The target is the ferrous iron transporter FeoA-like domain-containing protein from Eubacteriales.

Target sequence: MTIVDGMIDGTYIVTDISMEGPIMRRLESLGINSGTKLRLMNRKRNGTVIIKVRGTRWAIGKDIAGGILVNPAEGEDANGSN

Starting nanobody, numbered sequentially along the chain: EVQVVESGGGLVQPGGSLRLSCAASGFSLDSGFADIGWYRQAPGNQHERVAIITFLGRTEYPDSVKGRFTISRDNAKNTGYLQMNSLKSEDTAVYYCATAWGIRPVDEYDYWGQGTQVTVSS

Co-folded model of the target and the binder:
């Protein structure tokens, strides 16, 4: 599944980044790569998703979010998580 | 300094066409993975989004302009376009181009141009 398909407030583990090299490198420079834990905070009407990674919130455009493949993570408390 | 500049507005008759341009400078729409949006505001109204084109070229339009407006982009020229056909008096507004980085901290704002006036005389 992609992060776009996630539930709001759900926690996920990135399994793959299925995108062009420059986009992948940008995500990697932000610490978003295979194995990264993230939380889906919100989804905007234009398809932009807001994710939380290690305490930082990122706005991710629809096409880019559609290339972030994830599996559900077991129940982490988003308020108490890193 | 990042800048966005609209051009191509003007006065047209109902049924007419205009093509707006959105020229970006100070960053690359391509290397910034940017989406481009066109918005409009008539006096007394809030901004209405009239088109968006994503980095990968997907487009979305509200029903009020669907079938009449076409957004496009030319990353090599660092420019977005809005082709407006079958214009109606209701399309009279200031048109704004805005661009957004494809990956950004949530506290970073979109870049907006100063606007270009489109007037459709009834």
């Amino acid at each position: 599944m992609t992060i776009v398909d996630g539930m709001i407030d759900g926690t996920y583990i990135v399994t793959d980044i299925s995108m062009e090299g420059p986009i992948m490198r940008r995500l990697e420079s932000l610490g978003i790569n295979s194995g990264t834990k993230l939380r889906l905070m919100n989804r905007k009407r234009n398809g932009t998703v807001i994710i939380k990674v290690r305490g930082t919130r990122w706005a991710i455009g629809k096409d880019i979010a559609g290339g972030i493949l994830v599996n559900p993570a077991e129940g982490e408390d988003a308020n108490g998580s890193n | 300094e990042v800048q966005v500049v609209e051009s191509g507005g003007g006065l047209v008759q109902p049924g007419g066409s205009l093509r707006l341009s959105c020229a970006a400078s100070g960053f690359s729409l391509d290397s910034g993975f940017a989406d481009i949006g066109w918005y409009r505001q008539a006096p007394g109204n809030q901004h209405e989004r009239v088109a968006i084109i994503t980095f990968l070229g997907r487009t979305e339009y509200p029903d009020s302009v669907k079938g009449r407006f076409t957004i496009s982009r030319d990353n090599a020229k660092n420019t977005g376009y809005l082709q407006m056909n079958s214009l109606k008096s209701e399309d009279t507004a200031v048109y704004y181009c805005a661009t957004a980085w494809g990956i950004r901290p949530v506290d970073e704002y979109d870049y907006w141009g100063q606007g270009t006036q489109v007037t459709v005389s009834s």

Every structure and every effect on binding here is computed rather than measured, resting on how a structure prediction model judges the interface.

The first design combines R58S in CDR2 with R104Y in CDR3. In the starting nanobody, our template, R58 forms a salt bridge with target D63, while R104 lies against target A59 and pairs with its backbone. The mutations are predicted to weaken binding, and the variant cannot be placed reliably. The lost charge pair or the new aromatic ring could be responsible.

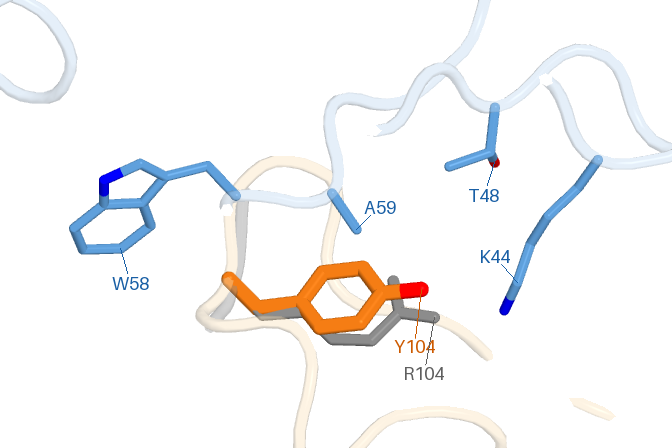
R104Y near target K44, T48, W58 and A59, with the old side chain gray, the new one orange and target residues blue. Each close-up shows one of several predicted models, with close polar atoms joined by dashes; the discussion ignores those that don't recur across predictions.

Next comes L56R, at a CDR2 leucine that touches target D63 and hydrogen-bonds to it through the main chain. Predicted binding is about the same, so the template stays. The arginine reaches target M19 and still touches D63 but loses the hydrogen bond, perhaps an even trade.

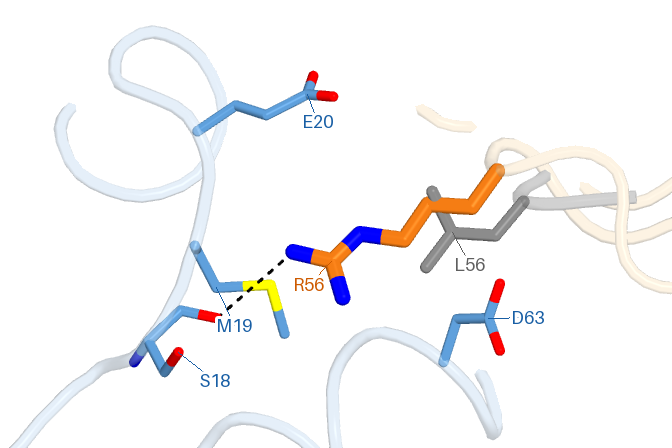
L56R beside target S18, M19, E20 and D63.

R104S shortens the arginine that rests on target A59. This design is superior by the score and becomes the template. Serine keeps the backbone bond to A59, and although binder V106 leaves target W58, contacts appear elsewhere: framework R49 bonds to the backbone of target R45, I52 meets target N46, and Y109 meets target K44. A small side chain here probably lets the nanobody settle closer against the target's strands.

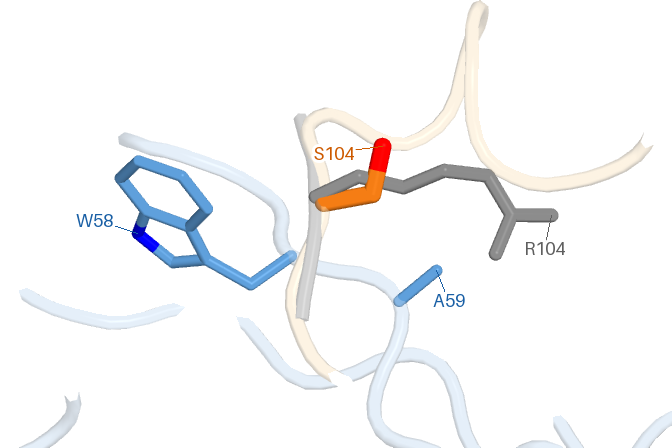
R104S with target W58 and A59.

R58T, A100L and G102E are tried together. R58 began as a partner of target D63, A100 grazes target N46 and T48, and G102 pairs backbones with target G61. The combination is predicted to destabilize the complex greatly, leaving no dependable pose. Enlarging two small CDR3 residues may crowd the interface, though the effects cannot be separated.

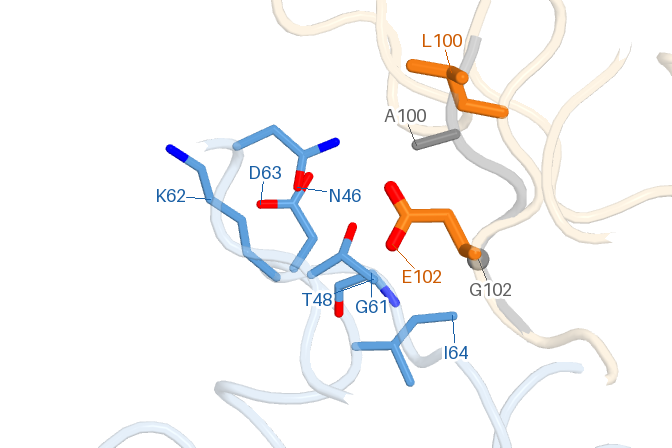
G102E and A100L among target N46, T48, G61 and D63.

Another design brings G32D, A100T and S104R. G32 has no consistent partner, A100 sits at the edge of target N46 and T48, and S104 holds the backbone of target A59. By the score, it is far inferior to the template. There is no trustworthy structure to inspect, but the returning arginine is a reasonable suspect, since serine has already outperformed it.

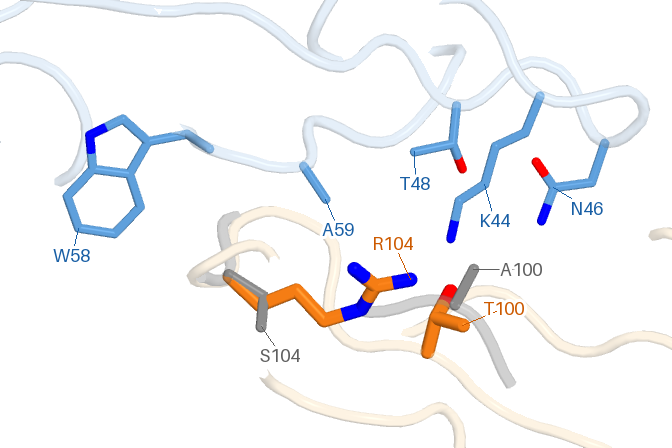
S104R and A100T near target K44, N46, T48 and A59.

D35Y, G102Q and P105W replace an aspartate skimming target G61 and K62, the glycine bonded to target G61, and a proline resting on target W58. Binding is predicted to weaken sharply, and no clear binding mode emerges. All three side chains grow, and losing glycine and proline could also reshape CDR3.

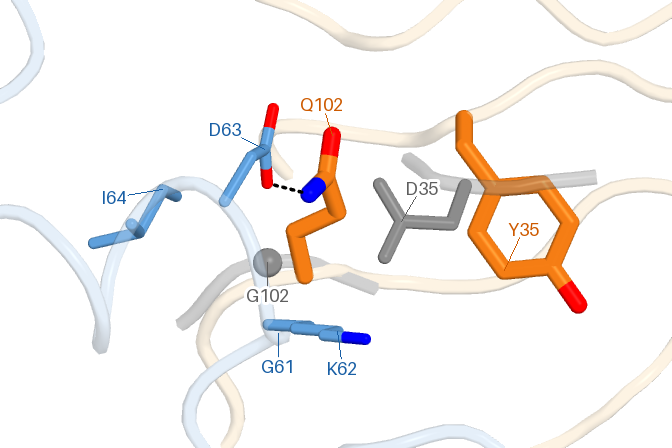
G102Q and D35Y facing target G61, K62, D63 and I64.

T54V comes paired with S104T. T54 touches and hydrogen-bonds to target D63, and S104 pairs with target A59. The pair is predicted to destabilize the complex severely, with the nanobody's placement uncertain. Valine lacks the hydroxyl for the D63 bond, while threonine adds a branch beside the paired backbone, and either might be costly.

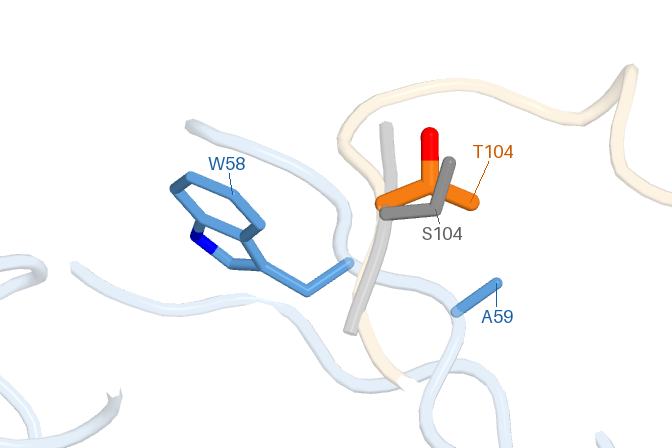
S104T next to target W58 and A59.

V106L lengthens the CDR3 side chain lying on target I50 and R57. The result is inferior by the score. Leucine keeps both partners, but binder I52 comes away from target N46, suggesting that extra hydrophobic bulk here shifts the rest of the nanobody.

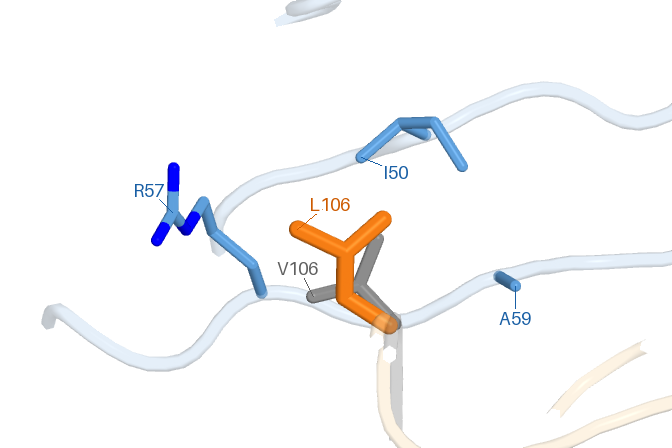
V106L against target I50, R57 and A59.

The next design carries T54Q, L56R and V106A. Both T54 and L56 lean on target D63, the threonine with a hydrogen bond, and V106 covers target I50 and R57. Together the mutations are predicted to strengthen binding, and all enter the template. Q54 touches D63 without that bond, while R56 makes a salt bridge to target E20 and a main-chain bond to D63. A106 keeps the valine's partners, adds target W58 and pairs with the backbone of R57. Binder D35, however, now sits near the like-charged D63. L56R alone made no difference earlier, so its new reach may depend on the changes around it.

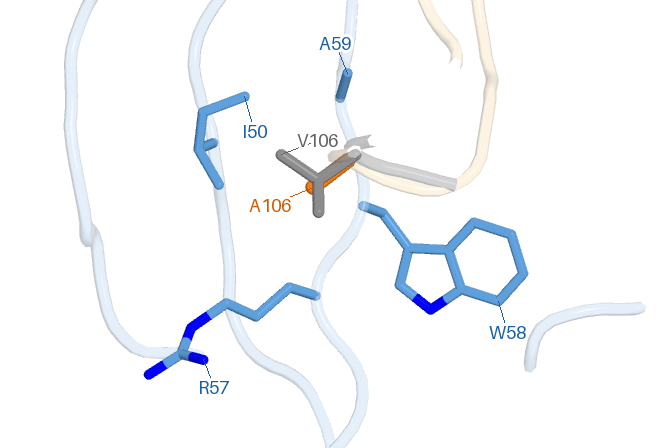
V106A with target I50, R57, W58 and A59.

D35S and A106E then alter that aspartate near target D63 and the alanine on target I50, R57 and W58. This pair is predicted to stabilize the complex and is carried forward. S35 only brushes target N46, and E106 gives up W58 but adds a salt bridge to R57 while keeping the backbone pairing. Binder Q54 gains a bond to the N46 backbone, and the main chain of binder F55 gains one to D63. Relieved repulsion and a new charge pair are both plausible contributors.

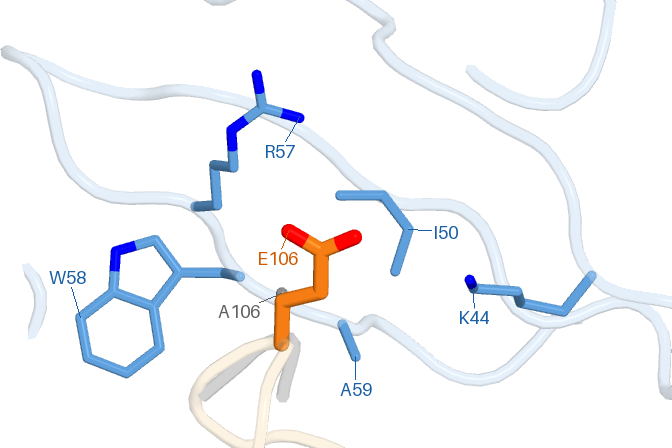
A106E among target K44, I50, R57, W58 and A59.

F55N and Y109S remove two aromatic rings. F55 lies on target I23, its backbone bonded to D63, and Y109 spans target K44, T48 and A59. The design proves far inferior by the score. N55 moves to target G61 and I64 and bonds to the K62 backbone, while S109 offers just a hydrogen bond to K44. These polar contacts apparently cannot replace the surface that the rings covered.

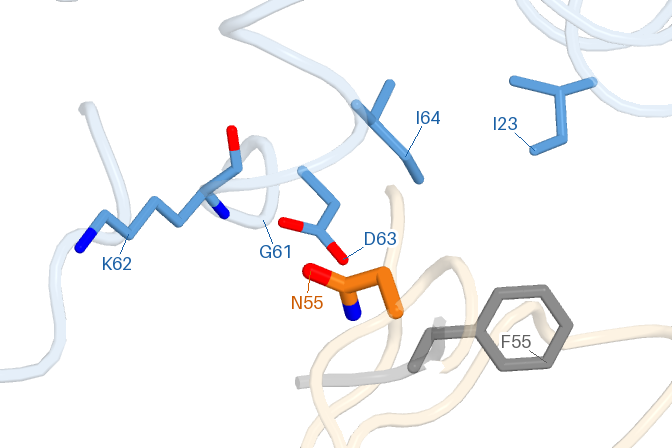
F55N near target I23, G61, K62, D63 and I64.

With F33W and P105V, the changes fall on a CDR1 ring against target P22 and I23 and the proline against target W58. They are predicted to weaken binding greatly, and no reliable pose results. Tryptophan may be too large for this spot on the helix, or CDR3 may need the proline's rigidity.

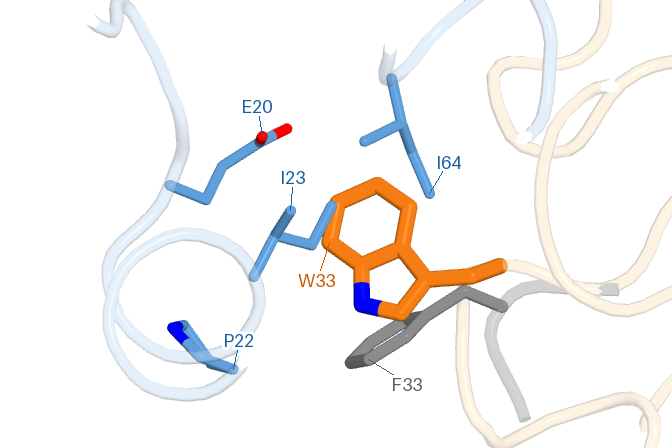
F33W, laid onto the template's pose, with target E20, P22, I23 and I64.

R58T on its own replaces an arginine that by now has no persistent contact with the target. The score is essentially unchanged, and the mutation is not kept. Threonine finds no partner either. Binder F33 gains contact with target R26, while binder H47 loses a main-chain bond to target R45.

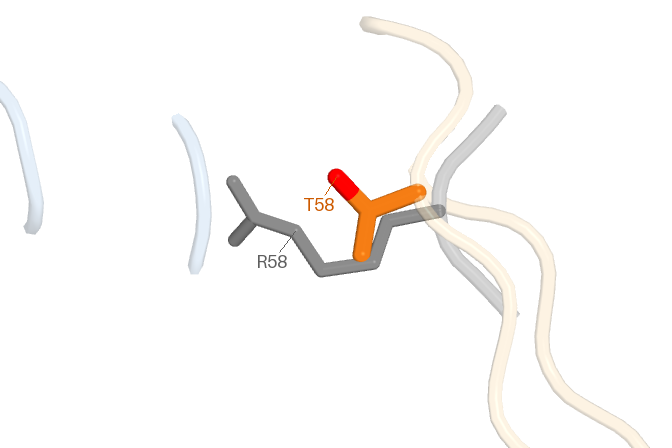
R58T, with no target residue close enough to be drawn.

G102N and E106L change the glycine paired with target G61 and the glutamate that touches target I50 and holds R57 by both charge and backbone. The prediction is a strongly destabilized complex. N102 retains its backbone bond and touches target I64, but L106 loses the glutamate's contacts and merely grazes target A59. Binder D107 takes over the R57 salt bridge, and binder S31 and F33 engage target R26, yet binder H47, I52 and Q54 release target R45 and N46. The leucine echoes V106L, though the asparagine may share the blame.

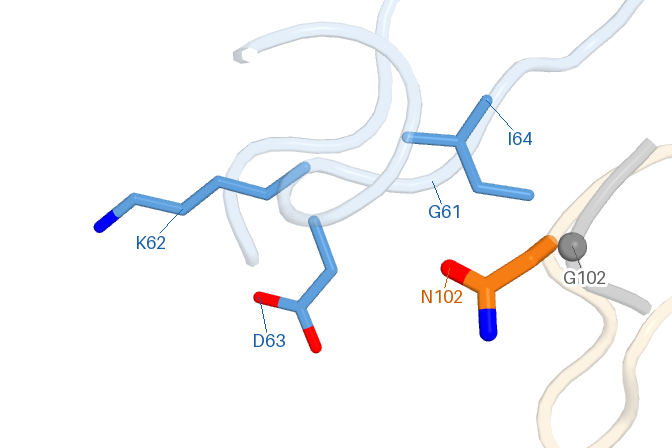
G102N beside target G61, K62, D63 and I64.

S104W puts tryptophan in place of the serine bonded to the backbone of target A59. This single mutation is predicted to weaken binding drastically. The nanobody has no well-defined placement, probably because the indole cannot fit while the backbones stay paired.

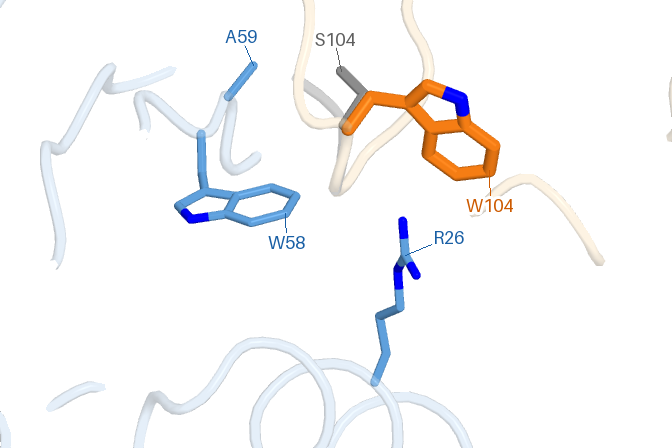
S104W near target R26, W58 and A59.

S104V tries valine at the same serine, opposite target A59. It is inferior by the score. The backbone bond survives, binder F33 and I103 gain contacts with target R26, and E106 bridges to target K44, while binder H47 loses target R45. The contacts do not readily explain the outcome, but even a modest branched side chain seems less suitable than serine.

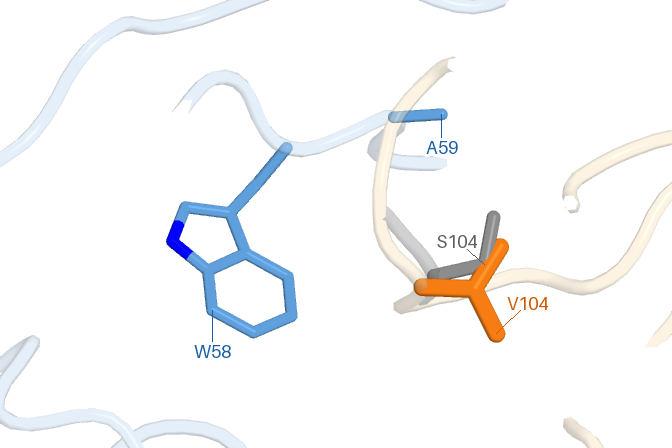
S104V alongside target W58 and A59.

G32D and R58T change two residues that both lack a lasting hold on the target. The combination is predicted to stabilize the complex and becomes the template. D32 still has no regular partner, and T58 only skims target D63. Binder F33 and the backbone of S31 engage target R26, while main-chain bonds from H47 to target R45 and from F55 to target D63 disappear. Since R58T alone was neutral, G32D appears to matter, by itself or in combination. It may adjust CDR1 or attract R26 from a distance, but no direct contact accounts for it.

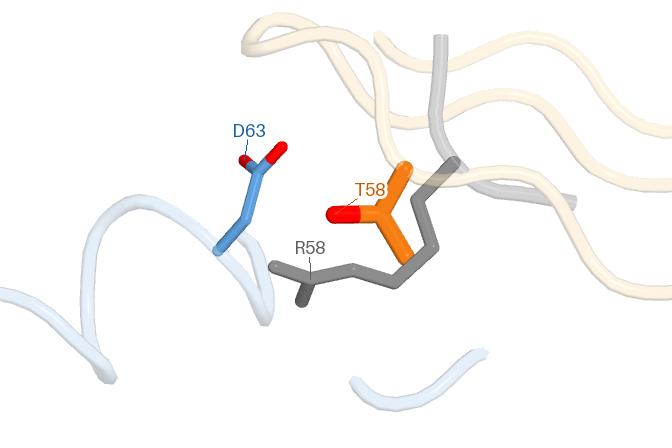
R58T with target D63.

R56L and S104R restore two starting residues. R56 stretches across target M19, I23, D63 and I64, with a salt bridge to E20 and hydrogen bonds to D63, and S104 pairs with target A59. The reversions are predicted to weaken binding greatly. L56 keeps only I23 and D63. R104 preserves the backbone pairing, but binder R49, I52 and Y109 lose target R45, N46 and T48, respectively. That roughly undoes the gains seen with R104S, so both mutations probably contribute.

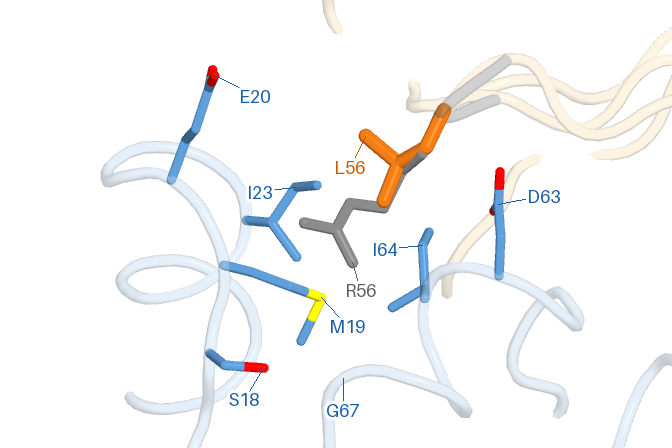
R56L among target M19, E20, I23, D63 and I64.

Q54T and R56F replace the glutamine that touches target D63 and bonds to the N46 backbone, and the arginine bridging to target E20. This design is far inferior by the score. T54 still touches D63, and F56 covers target M19, I23 and D63, but the polar bonds at both positions are gone. Binder R49 and I52 also let go of target R45 and N46. Packing alone seems insufficient in this acidic region.

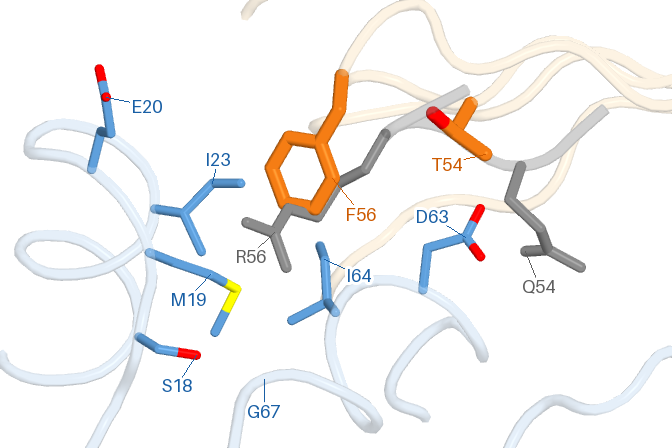
R56F and Q54T near target M19, E20, I23, D63 and I64.

The best design overall carries G32D, D35S, T54Q, L56R, R58T, R104S and V106E. It is far superior to the start by the score, and its interface is predicted with confidence.

Final sequence: EVQVVESGGGLVQPGGSLRLSCAASGFSLDSDFASIGWYRQAPGNQHERVAIIQFRGTTEYPDSVKGRFTISRDNAKNTGYLQMNSLKSEDTAVYYCATAWGISPEDEYDYWGQGTQVTVSS

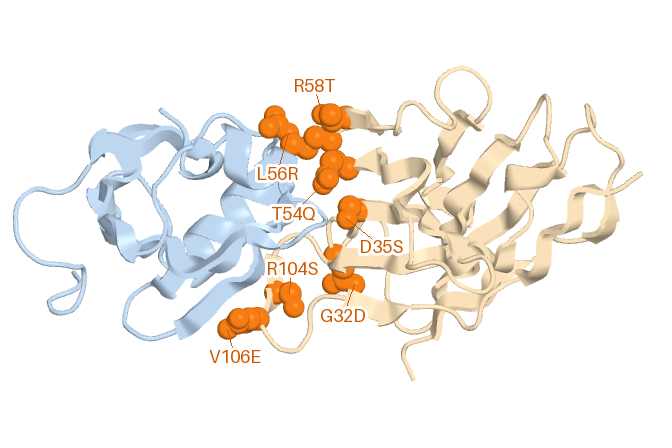
The whole final complex, with the target pale blue, the binder pale orange and side chains that differ from the start as orange spheres.

The predictions favor a binder whose CDR3 pairs its backbone with target G61, A59 and R57 through positions 102, 104 and 106. That goes with glycine at 102, a small serine at 104, and alanine or glutamate at 106, although the glutamate's salt bridge to R57 is absent from the final model. Hydrophobic and aromatic side chains flank this pairing: I103 on target R26, L27, I60 and I64, P105 on target W58, Y109 across target K44, T48 and A59, and F33 and F55 around target I23.

In CDR2, the favored arrangement has arginine at 56 reaching target E20 and D63, glutamine at 54 linking target N46 and D63, and E60 paired with target K62. Binder R49 and I52 hold the target's R45 and N46 loop, a contact that several inferior designs loosen. The clearest things to avoid are large or branched residues at 104 and leucine at 106. Less certainly, because those mutations came in groups, the predictions also disfavor an acid at 35 near target D63, a side chain at 102, added bulk at 100, replacing P105, and removing the rings at 55 and 109.